Student: The target is a putative lipoprotein signal peptide-containing protein from Microbispora: MTNTTRARLSGAGLLAAALLLAGCTGGGRADPAHRSPVPLPSPTSSKQDISEANLAYLWPLTVDHGTIECLPSDNAVFVAPDGTTYALNDRAEKAGHPPITPIRAKGSGGGYISLGALLSTTLNLCGKG

The starting nanobody, numbered sequentially, is: QVKLEESGGGLVQAGGSLRLSCAASGSISSINLRGWFRQAPGKEREFVADITLGSGRTYYADSVKGRFTIYRDNYKNTVYLQMNSLKPEDTAVYYCNAFDLRKYQLYWGQGTQVTVSS

Folding the sequences together gives this model.
């Protein structure tokens, strides 16, 4: 039988090696393969272009870029490359913008990736216009 | 300088529970988002849960909804991940993170191993 019999350390050795690989390869504060977010410029208006590079692991959408905007009354929206303006928060949904669900990305474990970073970045534009 | 320090990992049987903690120290006044990712052997780092510190709004990966709960203690600058009904598939190194909205910086802890035996 394959690798299990060959590795007499199969139980502990393979588990230890696998655990070490899992703990070491991406381990610690700095994952060598991990990319840091590329900073956005300080906002000068209520509207700003944004891309996947700006949020790195936190990017939550199936499109890789678009425009974030804080509209009056803190309505947060995302304008996709196809021109559709999606709501990022409840206020924007109540104002009539479509839910962003159709373009939300799923993580490798299933389920949607958090909108938290994108929403927070968008709300940081409020009051800049 | 932001320091994130995880604790609470370990070995647990399937169906068991663990609570992870992530204490933050240093220049943390503009940190607005705290969360957890995990990385299993041979897989990419994946989102588990996060919490917005101001509002308390939470998000979860579908694979952990109903089993894991993220919450915060702002006095201790600590975020917790309560993990119940653990499965072997939850075996991974768990990393906490923090996003600084002003400095536009993403900080990571060093990770804590969670091993769930069948």
């Amino acid at each position: 039988m394959t690798n299990t019999t060959r590795a007499r350390l199969s139980g502990a050795g393979l588990l230890a090696a696998a655990l070490l690989l899992a703990g070491c390869t991406g381990g610690g504060r700095a994952d060598p393969a991990h990319r840091s977010p590329v900073p956005l410029p300080s906002p000068t208006s209520s509207k700003q272009d944004i891309s996947e590079a700006n949020l790195a692991y936190l990017w939550p959408l199936t499109v890789d870029h678009g425009t974030i905007e804080c509209l009056p009354s803190d309505n947060a929206v995302f304008v996709a490359p196809d021109g559709t303006t999606y709501a990022l928060n409840d206020r924007a949904e109540k104002a009539g913008h479509p839910p962003i669900t159709p373009i939300r990305a799923k993580g490798s474990g299933g389920g949607y990736i958090s909108l938290g970073a994108l929403l927070s970045t968008t709300l940081n534009l409020c009051g800049k216009g | 300088q932001v320091k994130l320090e995880e604790s609470g990992g370990g070995l647990v049987q399937a169906g068991g529970s663990l609570r992870l903690s992530c204490a933050a120290s240093g220049s943390i006044s503009s940190i607005n988002l705290r969360g957890w990712f995990r990385q299993a052997p041979g897989k990419e780092r994946e989102f588990v849960a996060d919490i917005t510190l101001g509002s308390g709004r939470t998000y979860y990966a579908d694979s952990v909804k109903g089993r894991f709960t993220i919450y915060r203690d702002n006095y201790k600058n600590t975020v917790y991940l309560q993990m119940n009904s653990l499965k072997p598939e939850d075996t991974a190194v768990y990393y906490c993170n923090a996003f600084d909205l002003r400095k536009y910086q993403l900080y990571w802890g060093q990770g804590t191993q969670v091993t769930v035996s069948s």

Tutor: All structures and effects here are computed predictions, and none has been confirmed by experiment.

Student: What happens with L33R and Y104G in the binder?

Tutor: Predicted binding is far weaker, so the starting design stays. The binder's Leu33, in CDR1, rests on the target's Gly116 and Ala117, and its Tyr104, in CDR3, on Pro39 and Leu40. The variant has no reliable pose. Burying a charge or losing a ring could each be costly.

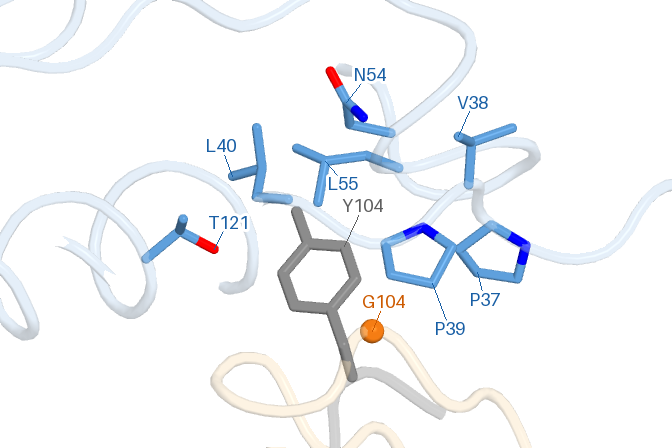
Y104G overlaid on the earlier pose near target Pro39 and Leu40, with the old side chain gray, the new orange and target residues blue. Only one of the repeated predictions is pictured each time, with dashes for its possible hydrogen bonds; the description keeps to bonds found in a majority of the models.

Student: What about Y104W?

Tutor: It ranks better and becomes the best design so far. Trp104 keeps the tyrosine's contacts, adds the target's Pro37, Asn54, Leu55 and Thr121, and hydrogen bonds to the backbone of Val38 and Asn54. The larger ring system probably fills this partly nonpolar site more completely.

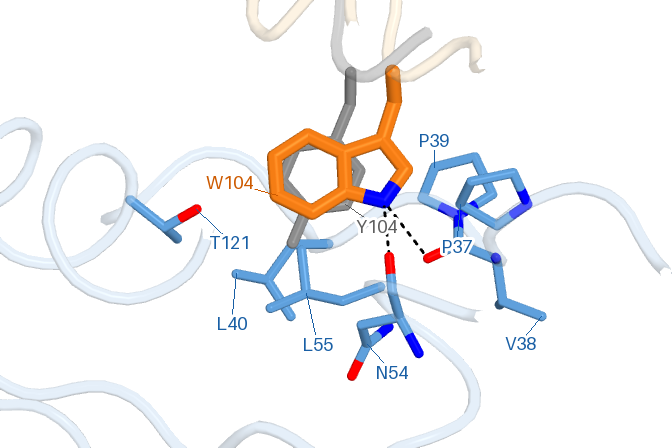
Y104W among target Pro37, Val38, Pro39, Leu40, Asn54, Leu55 and Thr121.

Student: And T52L with S55T, in CDR2?

Tutor: The pair is expected to help and is carried forward. Thr52 only grazes the target's Gly116 and Ser120, whereas Leu52 lies against both and Leu119. Thr55 brushes target Leu123, where serine has no lasting contact. The pose moves, costing the binder's Leu33 and Phe99 some packing. Leucine's longer nonpolar reach plausibly suits this helix, though the two mutations share the result.

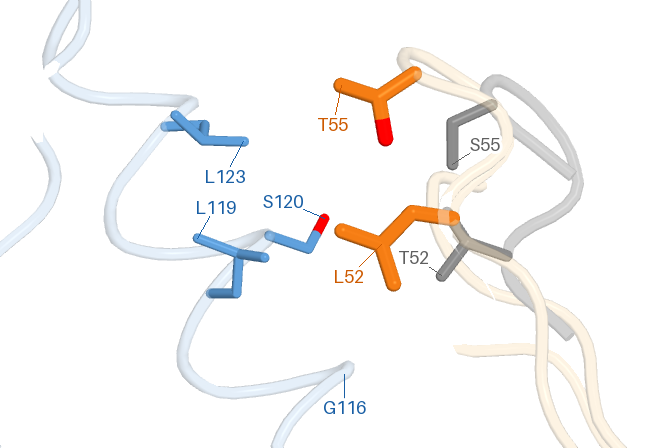
T52L and S55T beside target Gly116, Leu119, Ser120 and Leu123.

Student: How do N32G and R57T fare?

Tutor: Predicted binding is much stronger, and both are kept. In CDR1, glycine skims the target's Ser120 just as asparagine does. In CDR2, Arg57 lightly touches target Asp90 and Leu119, and Thr57 only Leu119. These faint contacts don't explain the gain.

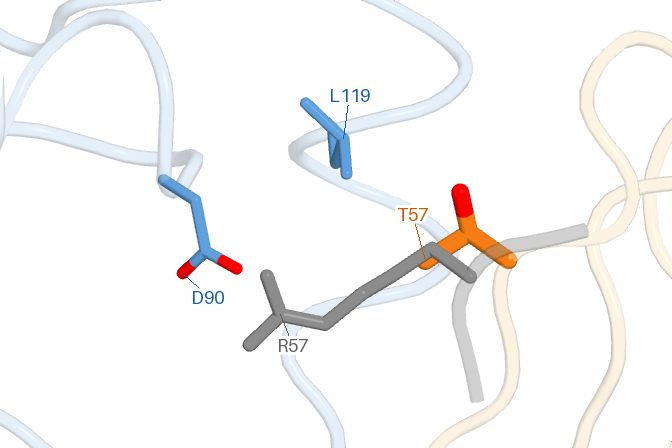
R57T near target Asp90 and Leu119.

Student: What do D50N and Y107T do?

Tutor: They rank far worse and are dropped. In CDR2, Asp50 hydrogen bonds to the target's Ser114, and Asn50 keeps that bond while adding some packing. CDR3 position 107 has no stable target contact either way. The lost charge or lost ring may matter, but the contacts leave the cause open.

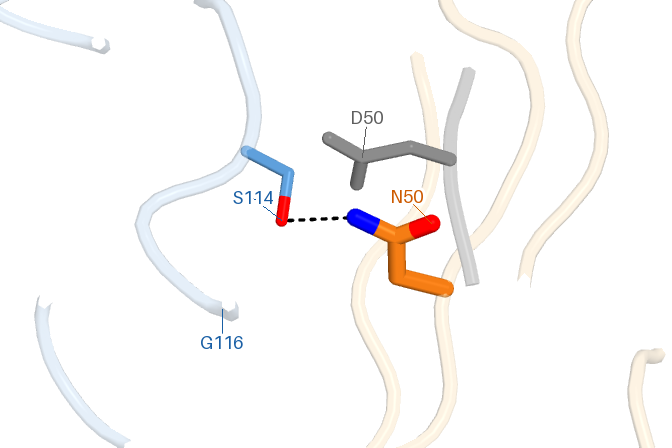
D50N near target Ser114 and Gly116.

Student: What about G54K with L106V?

Tutor: This variant is more likely to bind, by the model, and becomes the best design so far. CDR2 position 54 stays clear of the target. In CDR3, Leu106 touches target Pro37 and Leu58, and Val106 only Pro37. The binder's Phe99 regains target Ala117, while framework Phe37 and Glu46 each lose a contact. That mixed exchange offers no clear explanation.

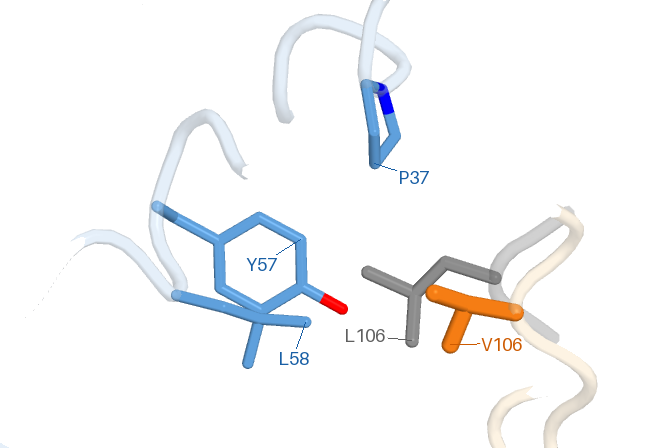
L106V beside target Pro37, Tyr57 and Leu58.

Student: And L52F with V106P?

Tutor: They are expected to hurt greatly, so neither stays. Phe52 gives up the target's Gly116 and Leu119, keeping Ser120 and reaching Leu123. Pro106 adds target Tyr57 to Pro37. The binder repositions and gains contacts elsewhere, but its Phe99 leaves target Leu55 and Ala117. Ring bulk or proline's rigidity could be responsible.

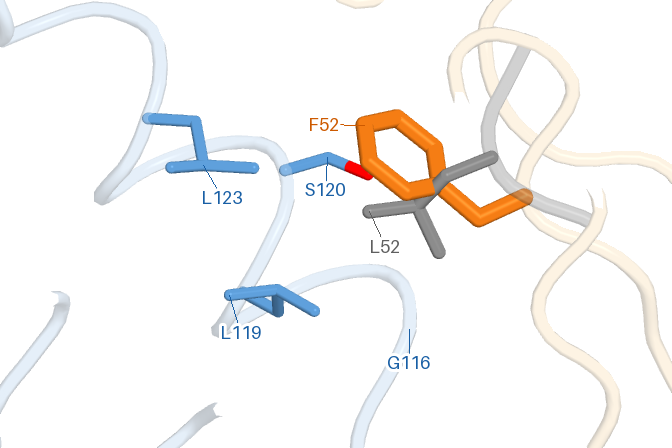
L52F beside target Gly116, Leu119, Ser120 and Leu123.

Student: How about D50S and L101E?

Tutor: Predicted binding is much weaker, and the pair is set aside. Ser50 still hydrogen bonds to target Ser114. In CDR3, Leu101 lies against target Ser120 and Asn124, whereas Glu101 offers a hydrogen bond to Ser120 instead. The pose changes, and binder Leu52 loses Leu119. That bond may not repay the cost of stripping water from a charge, though D50S could also contribute.

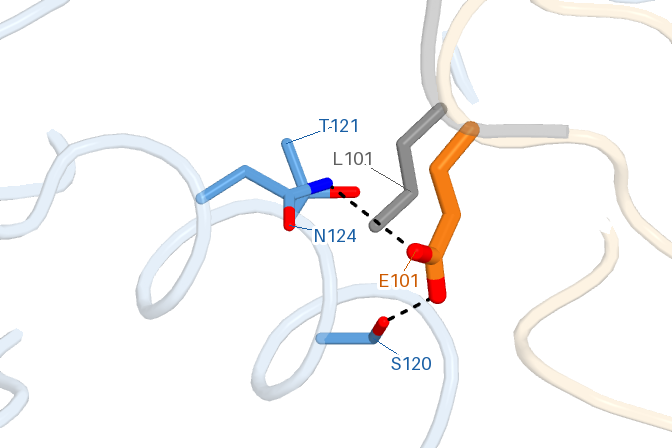
L101E near target Ser120, Thr121 and Asn124.

Student: What does L52Q do?

Tutor: It is predicted to be very harmful, so leucine stays. Glutamine replaces packing against the target's Gly116, Leu119 and Ser120 with hydrogen bonds to the Gly116 backbone and Ser120, and the binder shifts. This single mutation suggests that nonpolar coverage is worth more here than added hydrogen bonds.

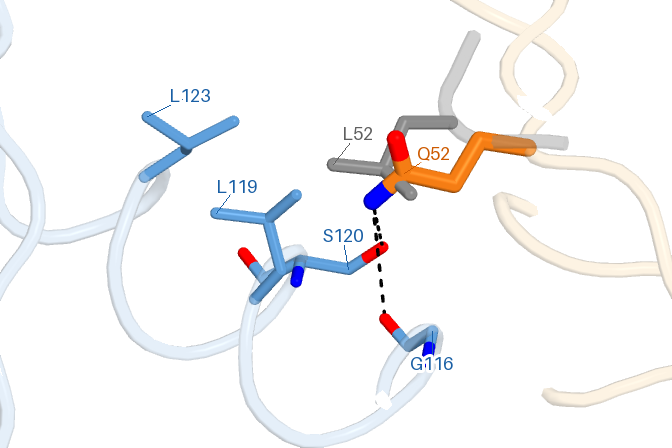
L52Q beside target Gly116, Leu119, Ser120 and Leu123.

Student: And L33I with F99I?

Tutor: The variant ranks far worse and is not kept. Ile33 preserves leucine's contacts with target Gly116 and Ala117. In CDR3, Phe99 spans target Leu55 and Ala117, but Ile99 meets only Leu58. As the pose moves, binder Leu101 loses Ser120 and Trp104 loses both backbone hydrogen bonds. The phenyl ring may help seat the whole loop, although its role isn't isolated.

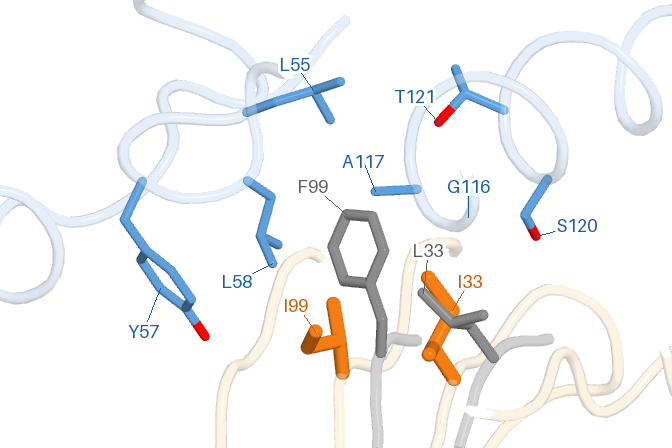
L33I and F99I near target Leu55, Leu58, Gly116 and Ala117.

Student: What about L33T and T57Y?

Tutor: By the model, this variant is much less likely to bind, and it is dropped. Thr33 keeps target Gly116 but loses Ala117. Tyr57 in the binder only brushes target Asp90 and Leu119, little more than threonine does, and binder Tyr59 loses its packing on Ser114. A shorter, more polar residue at 33 may cover the helix poorly, but either mutation could matter.

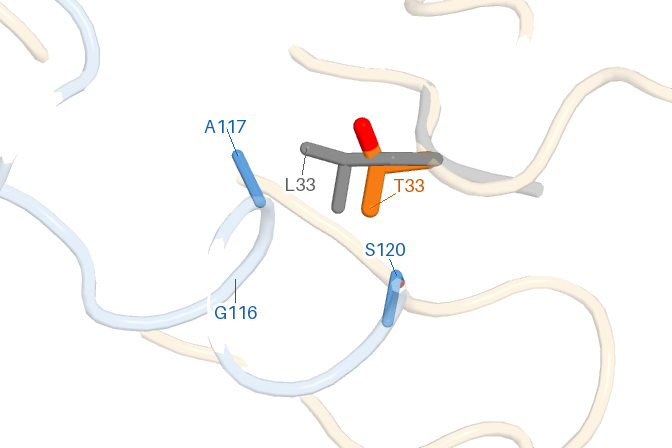
L33T beside target Gly116, Ala117 and Ser120.

Student: How do R34M and T55D fare?

Tutor: Predicted binding is far weaker, and neither is kept. Beforehand, Arg34 in CDR1 has no persistent target contact and Thr55 just grazes target Leu123. Afterward, no pose is trustworthy, so contacts can't supply a reason. Both mutations make the binder's net charge more negative, which might contribute.

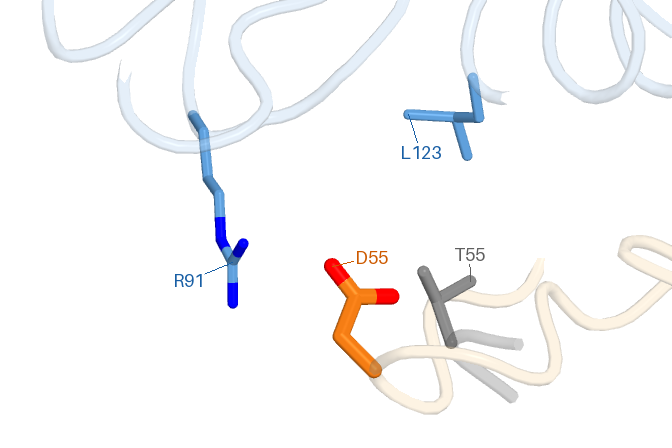
T55D near target Arg91 and Leu123.

Student: And V106I?

Tutor: It is predicted to be harmless, ranking about the same, and valine stays. Isoleucine keeps the target's Pro37 and adds Tyr57 and Leu58. Either branched nonpolar residue seems adequate, and touching more residues brings no evident benefit.

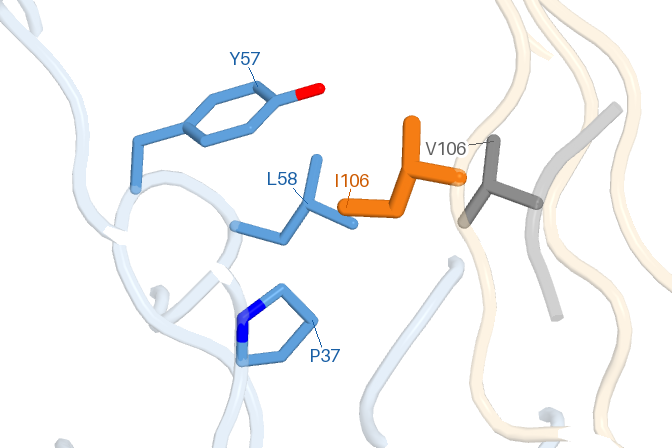
V106I beside target Pro37, Tyr57 and Leu58.

Student: What about L52S with L101H?

Tutor: These are expected to hurt badly and are discarded. Ser52 loses leucine's hold on target Gly116, Leu119 and Ser120, while His101 retains the packing against Ser120 and Asn124. The binder moves, and its Phe99 loses Ala117. Serine is probably too short to reach the helix, though histidine may share the cost.

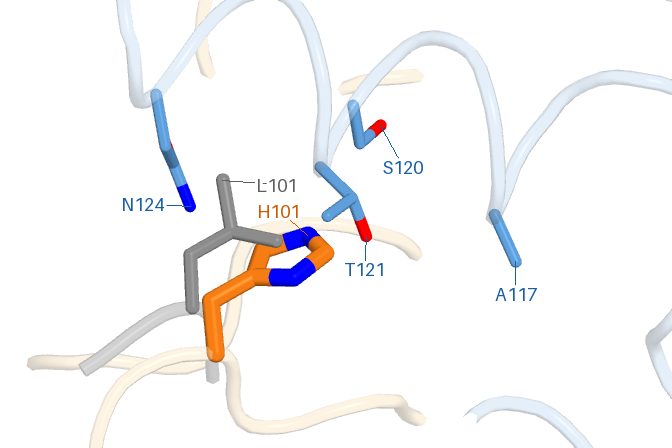
L101H near target Ser120, Thr121 and Asn124.

Student: What does L33S do?

Tutor: It ranks far worse, so Leu33 remains. Serine loses the target's Gly116 and Ala117, merely skims Ser120, and the pose changes. Glycine and alanine leave a shallow patch on the helix that presumably needs a sizable nonpolar side chain to cover it.

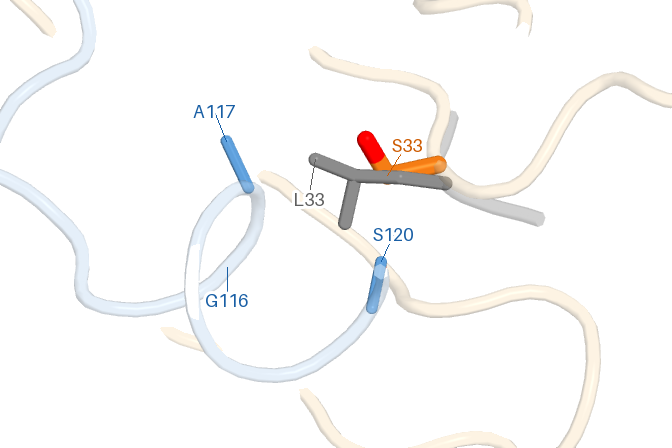
L33S beside target Gly116, Ala117 and Ser120.

Student: And L52F by itself?

Tutor: Predicted binding is again much weaker, and leucine stays. Phenylalanine trades target Gly116 and Leu119 for Leu123, keeps Ser120 and shifts the pose. So L52F can produce a large drop without V106P, whose own effect remains unclear. Being nonpolar is apparently not enough, since shape seems to matter too.

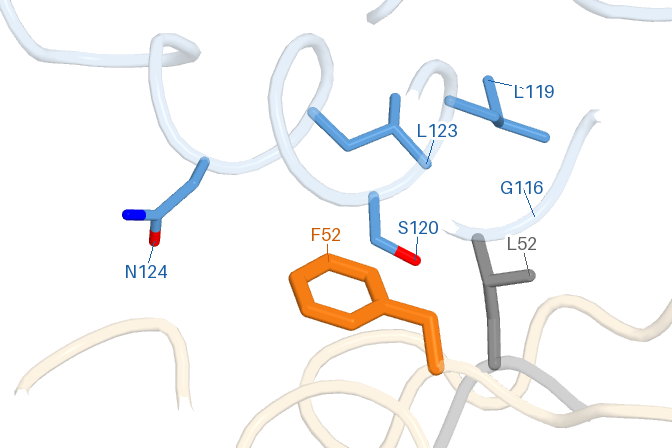
L52F near target Gly116, Leu119, Ser120, Leu123 and Asn124.

Student: Which design is best overall?

Tutor: The one carrying N32G, T52L, G54K, S55T, R57T, Y104W and L106V. It ranks far better than the start, and its interface is predicted with confidence: QVKLEESGGGLVQAGGSLRLSCAASGSISSIGLRGWFRQAPGKEREFVADILLKTGTTYYADSVKGRFTIYRDNYKNTVYLQMNSLKPEDTAVYYCNAFDLRKWQVYWGQGTQVTVSS

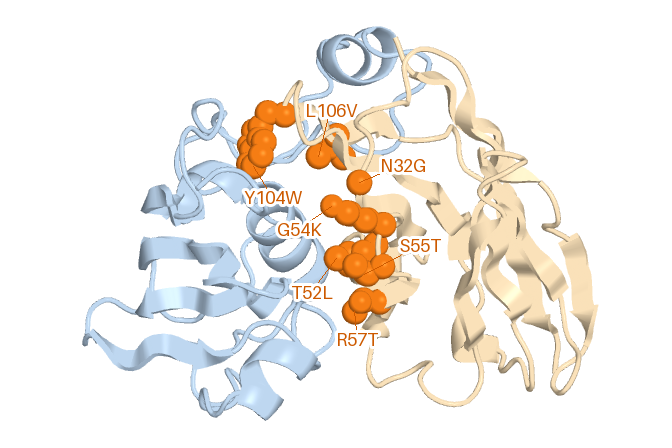
The final complex, target pale blue and binder pale orange, with side chains that differ from the start as orange spheres.

Student: What does this target want from a binder?

Tutor: The predictions favor well-fitted nonpolar cover on the target's helix from Leu115 to Asn124, supplied by the binder's Leu33, Leu52 and Leu101, with Phe99 bridging Ala117 and Leu55. They favor tryptophan at binder position 104, packing against the target's Pro37 to Leu40 loop and bonding to backbone, with valine or isoleucine at 106. The binder's Asp50, Phe47 and Tyr59 meet target Ser114, while framework Phe37 and Trp108 rest on target Tyr57.

The clearest changes to avoid, by the model, are serine at binder position 33 and glutamine or phenylalanine at 52. Replacing Asp50, Phe99 or Leu101 also looks risky, although that evidence comes only from paired mutations, as does the support for Gly32 and Thr57.